User: The target is a bacterial antibiotic biosynthesis monooxygenase.

Target sequence: MVFVIIRMKAIPGKRKELLQTFSSLIGSIRTDKGCNRCDVCQSTEDENKILLLEEWDSQENLNLHLKSGRFRVIRGATNLLQEPFKMMFLKAFHPAGLEEN

Starting nanobody, numbered sequentially along the chain: EVQLVESGGGLVQPGGSLRLSCAASGFTFSNYAIAWFRQAPGKEREGVSGIIPILDTTYYADSVKGRFTISSDNAKNTVYLQMNSLRPEDTAVYYCARALEIPWGSLRPEYYDYWGKGTLVTVSS

The predicted pose of the binder on its target:
């Protein structure tokens, strides 16, 4: 199980456009094979801080999503941001904590 | 333990070629942005090239476009930098670096959170 976290800082005049873009996409992303979760969140302390949270059942299904046209639209939303996306991948581990850096 | 180990540096004549390797261990490198930086004596560290293996996306500093090629071998957890048409101004210690949060083509050092020890490349007659 892999989580994807995308942190964004919207240009203030572009915040509504950014949110509308994700509102139009998240429903279709949720229907993709292996998508367990796709949520758009806004910080209560800074309305321009937007987070996209995705949960995928496998790396393979995530890879298909990352190559998709819908993900290409997400990448294109960079034009609405003050700085590039901050994106990271998190894997679920056993409760016993098998892998440490 | 997270490790990035650079290799392949050495002395080469102008116009020559070298291939650098960055072997990663202790993490699944395909989910990270991996980049090469370099630092010449008395100068600031500068970005050279980066790759986001899961997205098959590469990017280059203008000074190396057309001469350097970054690639990855996900099965070996290794990133390569093929350096062709080398010039004396390419002389530097080359560092491999990882970004936990993918910087989407940025080669700014502050986006990279783990660094190798470097490998020296000398381009000289």
């Amino acid at each position: 199980m892999v989580f994807v976290i995308i942190r964004m800082k919207a240009i203030p005049g572009k915040r509504k456009e950014l949110l509308q873009t994700f509102s139009s996409l998240i429903g279709s992303i949720r229907t993709d094979k292996g998508c367990n979760r796709c949520d758009v969140c806004q910080s209560t302390e800074d309305e321009n801080k937007i987070l996209l949270l995705e949960e995928w059942d496998s790396q393979e299904n995530l890879n298909l999503h990352l190559k998709s046209g819908r993900f290409r639209v997400i990448r294109g939303a960079t034009n609405l941001l003050q700085e590039p996306f901050k994106m990271m991948f998190l894997k679920a581990f056993h409760p016993a904590g098998l892998e440490e850096n | 333990e997270v490790q990035l180990v650079e290799s392949g540096g050495g002395l080469v004549q102008p116009g020559g070629s070298l291939r650098l390797s960055c072997a990663a261990s202790g993490f699944t490198f395909s989910n990270y942005a991996i980049a090469w930086f370099r630092q010449a004596p008395g100068k600031e560290r500068e970005g050279v090239s980066g790759i986001i293996p899961i997205l098959d996306t590469t990017y280059y500093a203008d000074s190396v476009k057309g001469r350097f090629t970054i690639s990855s071998d996900n099965a070996k957890n290794t990133v390569y930098l093929q350096m062709n048409s080398l010039r004396p101004e390419d002389t530097a210690v080359y560092y491999c670096a990882r970004a936990l949060e993918i910087p989407w083509g940025s080669l700014r050092p502050e986006y990279y959170d783990y660094w190798g020890k470097g490998t020296l490349v000398t381009v000289s007659s």

All structures and outcomes here are computed rather than measured.

What does P103G do in the binder's CDR3?

Expert: It is predicted to be neutral. Proline only grazes the target's P84 and F85, and glycine still brushes F85. Neighboring binder residue W104 loses its packing on the target's F71 and M87, at no apparent cost. The starting design remains the baseline.

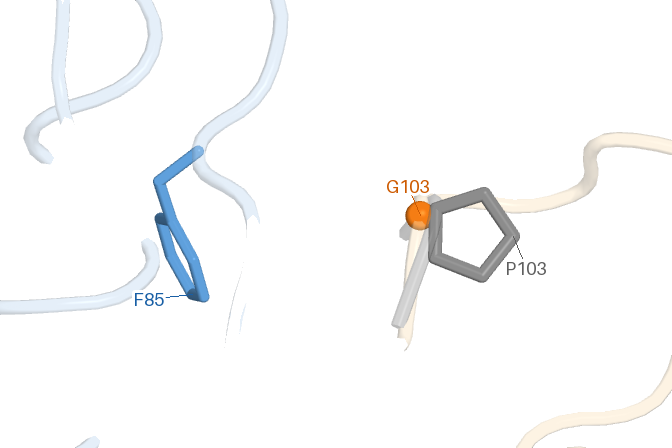
P103G beside the target's F85, with the old side chain in gray, the new one in orange and target residues in blue. Each close-up shows one of several predicted models, with close polar atoms joined by dashes; only those that persist from model to model count as bonds in the text.

User: What about L55N+P103D?

Expert: The pair is expected to reduce affinity, and the model cannot place the binder reliably. L55, in CDR2, normally rests against the target's L66, a hydrophobic contact that asparagine would probably fill poorly. Aspartate also adds charge to CDR3, so either mutation could be responsible.

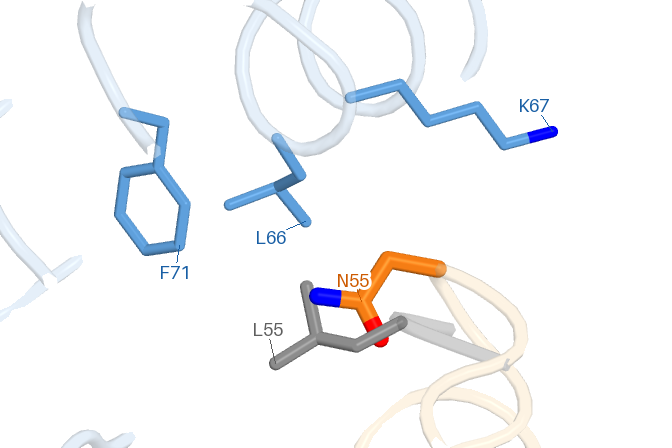
L55N with the target's L66, K67 and F71.

User: How does N31P+D56W fare?

Expert: It is computed to be unfavorable, with no dependable binding pose. In the baseline, N31 of CDR1 lies against the target's F89, while D56 of CDR2 just reaches the target's K67. Proline may constrain its loop, or tryptophan may be too bulky; this candidate cannot distinguish them.

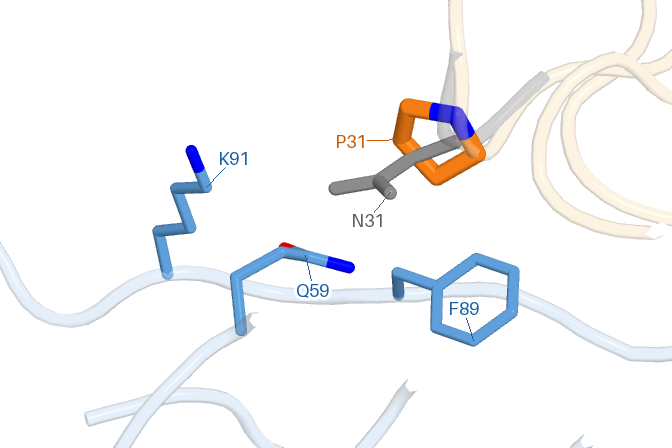
N31P laid onto the earlier design's pose, with the target's Q59, F89 and K91.

User: And E101N+I102L, in CDR3?

Expert: This candidate is expected to be a weaker binder, and its pose is uncertain. E101 forms a salt bridge with the target's R7 and packs against K86 and M88. I102 makes a backbone hydrogen bond with the target's M87 and packs against M87 and F89. Asparagine cannot supply the salt bridge, a plausible cost, though leucine's different branching may also matter.

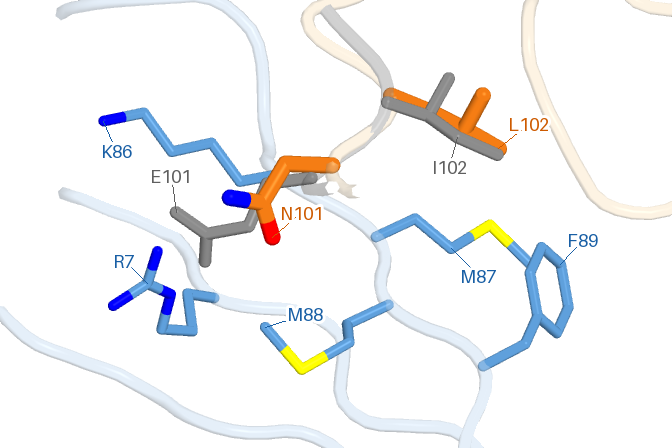
E101N+I102L with the target's R7, K86, M87, M88 and F89.

User: What happens with D56S?

Expert: The modelled interface improves, making this the new baseline. Serine has no stable contact with the target, but the pose shifts. The binder's N31 moves from the target's F89 to L90 and hydrogen-bonds to the K91 backbone. Binder I52 replaces I54 against F89, and I102 loses its packing on M87. Any benefit therefore seems indirect.

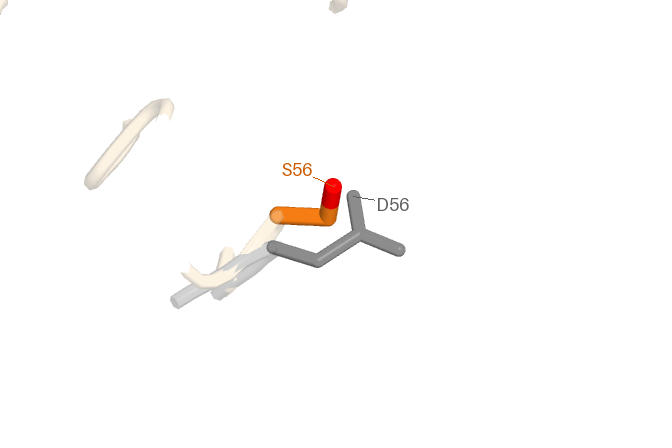
D56S, with the old binder laid onto the new pose and no target residue close enough to draw.

User: What does L55Q do on that baseline?

Expert: It is predicted to be deleterious, leaving no reliable pose. L55 now sits among the target's L62, L66 and F89. Because this mutation comes alone, it suggests more directly that a polar amide suits that hydrophobic patch poorly.

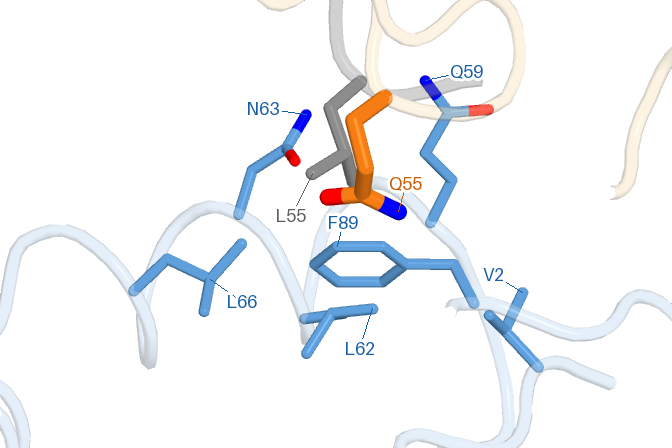
L55Q with target residues including L62, L66 and F89.

User: How about W104Y+G105K?

Expert: The pair is expected to enhance affinity greatly and becomes the baseline. W104 lies against the target's L66, R75, M87 and F89; tyrosine instead packs against R75 and F85 and makes a backbone hydrogen bond with F85. Binder I54 regains the target's F89, and L55 and I102 meet M87, while the N31 and I52 contacts gained with D56S disappear.

The smaller ring may let CDR3 sit better along the target's strand. Position 105 has no lasting contact as either glycine or lysine, but replacing glycine could stiffen the loop, so neither mutation earns sole credit.

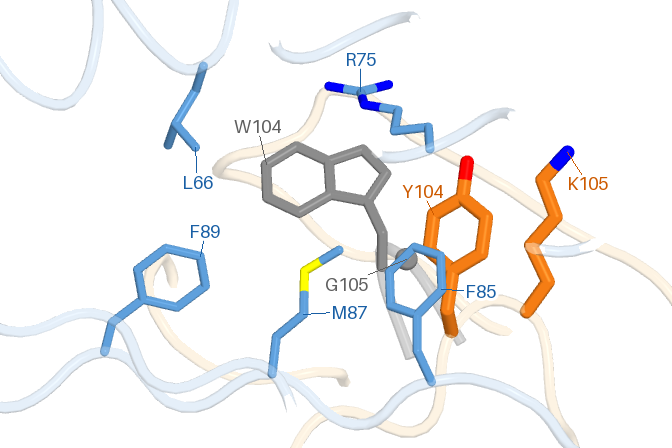
W104Y+G105K with the target's L66, R75, F85, M87 and F89.

User: What comes of N31T+S56D?

Expert: It is computed to be favorable and is carried forward. Threonine packs against the target's F89, as asparagine does in the preceding baseline, and neither serine nor the restored aspartate has a persistent target contact. Binder L55 switches from the target's M87 to F89, and Y104 picks up M87. Threonine's methyl group may suit the aromatic ring, but its effect is not isolated. Evidently serine at 56 is dispensable in this setting.

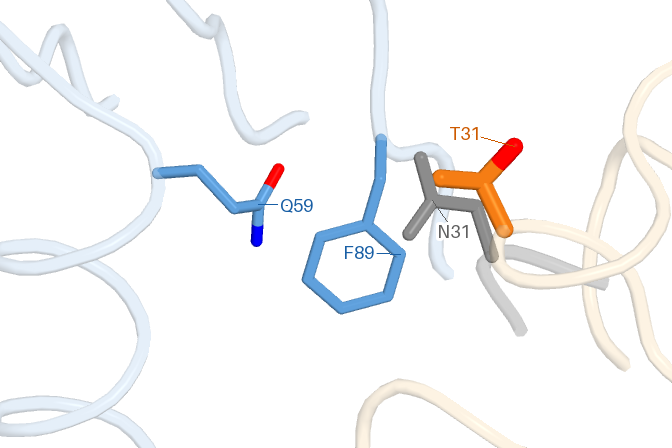
N31T with the target's Q59 and F89.

User: And P103D+Y104W?

Expert: The modelled interface deteriorates sharply, and no trustworthy pose emerges. The pair replaces P103, now against the target's K86, and Y104, which contacts R75, F85 and M87. Tryptophan is accommodated in earlier designs, which casts some suspicion on aspartate, but both may contribute.

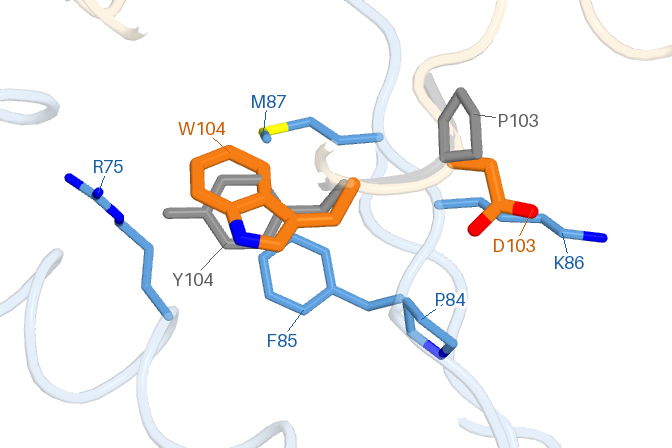
P103D+Y104W with the target's R75, P84, F85, K86 and M87.

User: Does Y32K, in CDR1, change anything?

Expert: Predicted affinity is essentially unchanged, so the baseline stays. Neither side chain consistently touches the target, which probably explains the tolerance. Binder L55 merely trades the target's F89 for M87.

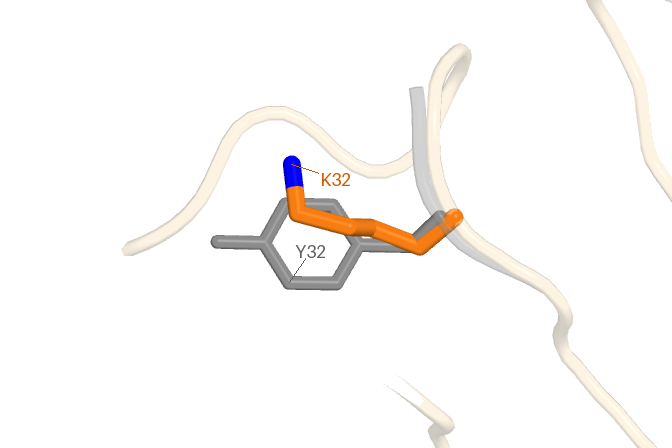
Y32K, with no target residue close enough to draw.

User: What about F29L in the same loop?

Expert: This is predicted to be neutral and is not kept. Position 29 makes no sustained target contact before or after, and leucine preserves its hydrophobic character.

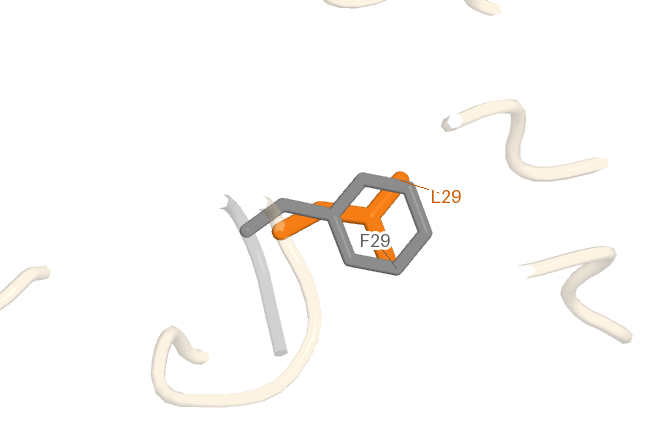
F29L, with no target residue near enough to show.

User: How does I102Y+P103E turn out?

Expert: It is expected to be a much weaker binder. Tyrosine keeps isoleucine's backbone hydrogen bond to the target's M87 and its packing on M87 and F89. Glutamate, however, swaps proline's contact with the target's K86 for P84 and puts negative charge near E83. Binder S106 and Y111 both lose the target's P84, and new contacts elsewhere, including binder T28 with K91 and L100 with L90, do not compensate. Charge repulsion is a reasonable inference, though tyrosine's bulk could share the blame.

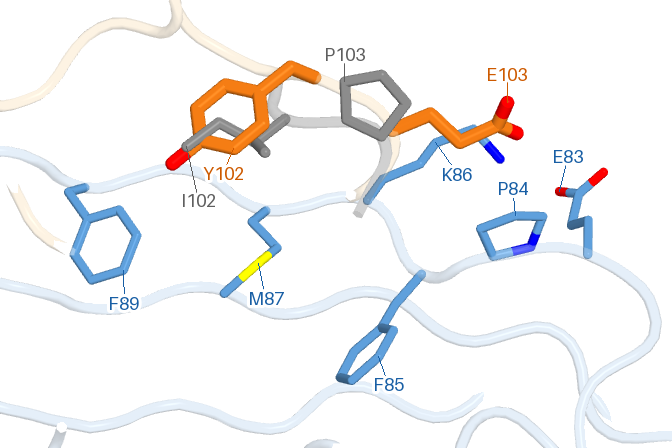
I102Y+P103E with target residues including E83, P84, K86, M87 and F89.

User: And L100V+Y104L?

Expert: That is computed to be highly unfavorable, with the binder's placement unresolved. Valine shortens a CDR3 side chain that rests on the target's M88, and leucine removes the ring lying against R75, F85 and M87. Losing that flat aromatic surface may be costly, although the mutations are not separated here.

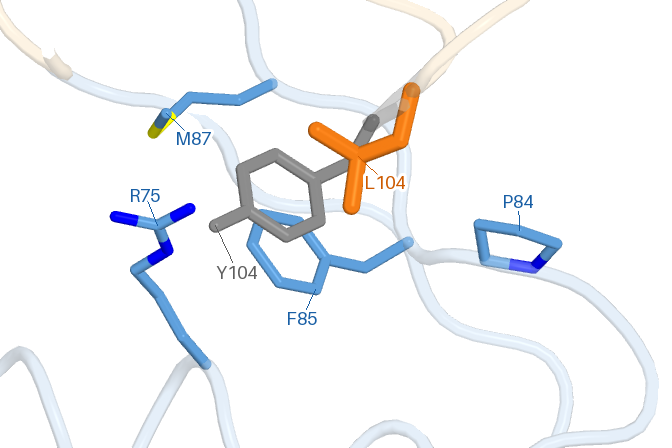
Y104L with the target's R75, P84, F85 and M87.

User: What does L100N do by itself?

Expert: It is predicted to be neutral, leaving the baseline in place. Asparagine only skims the target's M88, while binder T57 gains a hydrogen bond to the target's R75. Binder L55 moves from F89 to M87, which Y104 releases. Leucine's packing at 100 thus appears nonessential, hinting that position 104 matters more in the previous candidate.

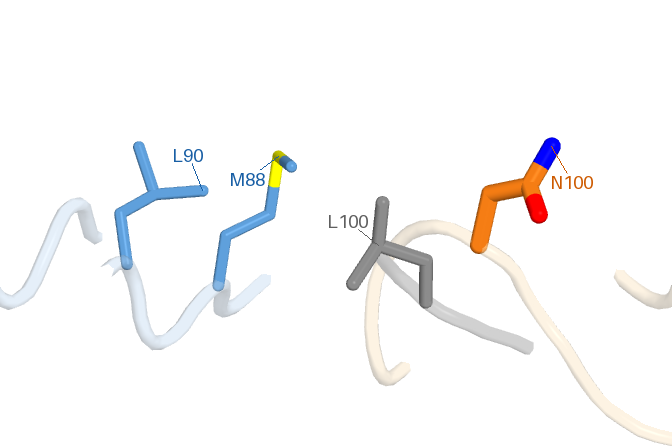
L100N with the target's M88 and L90.

User: How does Y104R fare?

Expert: It is expected to reduce affinity severely, and the model settles on no convincing pose. Arginine would put positive charge beside the target's R75 and remove the ring that packs against F85 and M87. Both effects plausibly hurt.

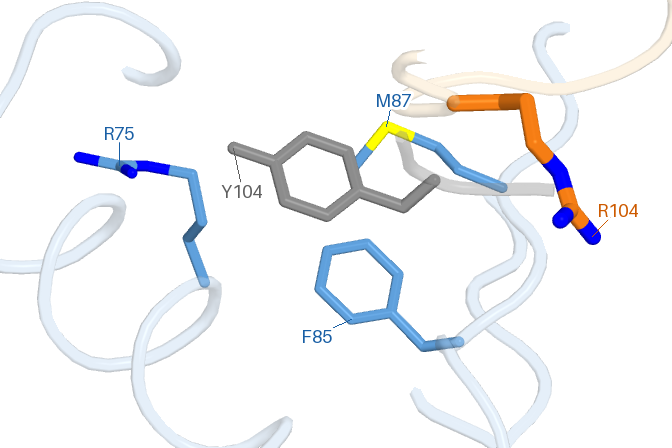
Y104R with the target's R75, F85 and M87.

User: What about E101T?

Expert: The modelled interface deteriorates. Threonine still packs against the target's K86 and M88 but loses the salt bridge to R7. Binder L55 and T57 gain hydrogen bonds to the target's R75, amid other shifts that include Y104 leaving M87 and Y111 leaving P84. Together with the candidate containing E101N, this suggests that the negative charge matters.

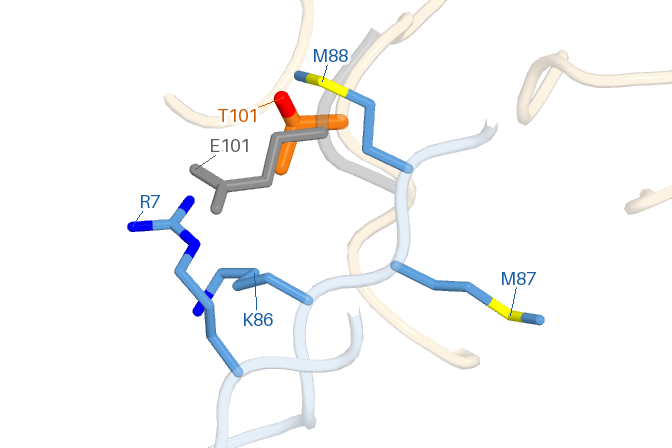
E101T with the target's R7, K86, M87 and M88.

User: And Y104R+Y111L?

Expert: The pair is predicted to be strongly deleterious, with no credible pose. Besides replacing Y104, it removes the ring of Y111, a CDR3 residue lying against the target's P84 and K86. Y104R alone already causes a large predicted loss, so this reveals little about Y111L.

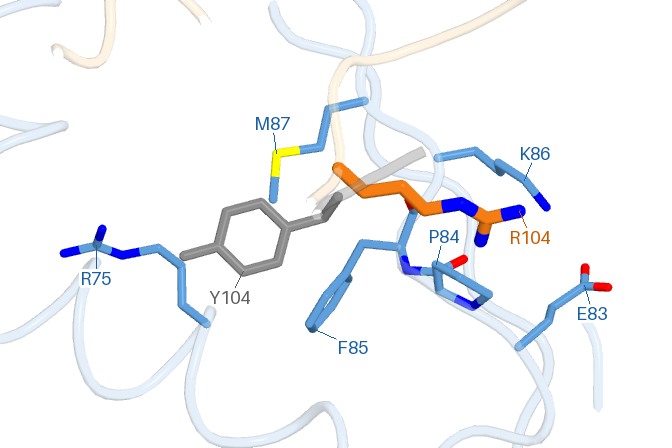
Y104R laid onto the earlier design's pose, with target residues including R75, F85 and M87.

User: Which design is best overall?

Expert: The baseline reached with N31T+S56D. It differs from the start by N31T+W104Y+G105K, has a confidently modelled interface, and is expected to be a much stronger binder.

Its sequence is: EVQLVESGGGLVQPGGSLRLSCAASGFTFSTYAIAWFRQAPGKEREGVSGIIPILDTTYYADSVKGRFTISSDNAKNTVYLQMNSLRPEDTAVYYCARALEIPYKSLRPEYYDYWGKGTLVTVSS

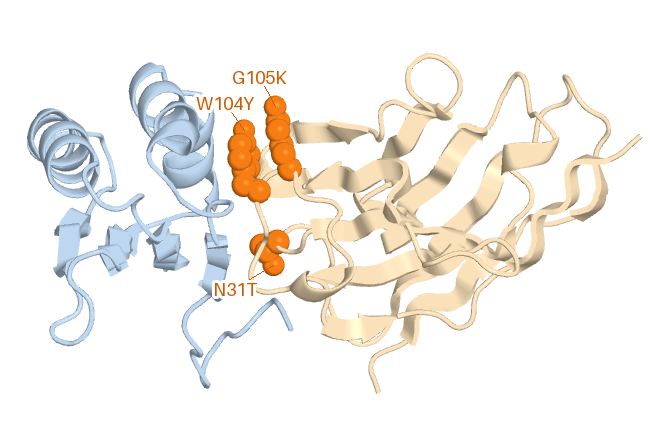
The final complex, with the target in pale blue, the binder in pale orange and the side chains that differ from the start as orange spheres.

User: What does this target want from a binder?

Expert: The predictions favor a CDR3 lying along the target's F85 to F89 stretch, held by backbone hydrogen bonds from binder I102 to M87 and from Y104 to F85. They favor an acidic side chain at 101 facing the target's R7, hydrophobic isoleucine at 102, and an aromatic ring at 104 against R75, F85 and M87. Tyrosine accompanied by K105 does best there.

In the best model, hydrophobic binder residues I54 and L55 cover the target's L66 and F89, with L55 also reaching F71. Binder T31 adds packing on F89, and P103, S106 and Y111 meet the target around P84 and K86. Binder positions 29, 32 and 100 tolerate the single substitutions tried.

The predictions argue against polar amides at 55, losing the charge at 101, and arginine at 104. Acidic residues at 103, near the target's E83, and leucine at 104 also look unfavorable, though they appear only alongside other mutations.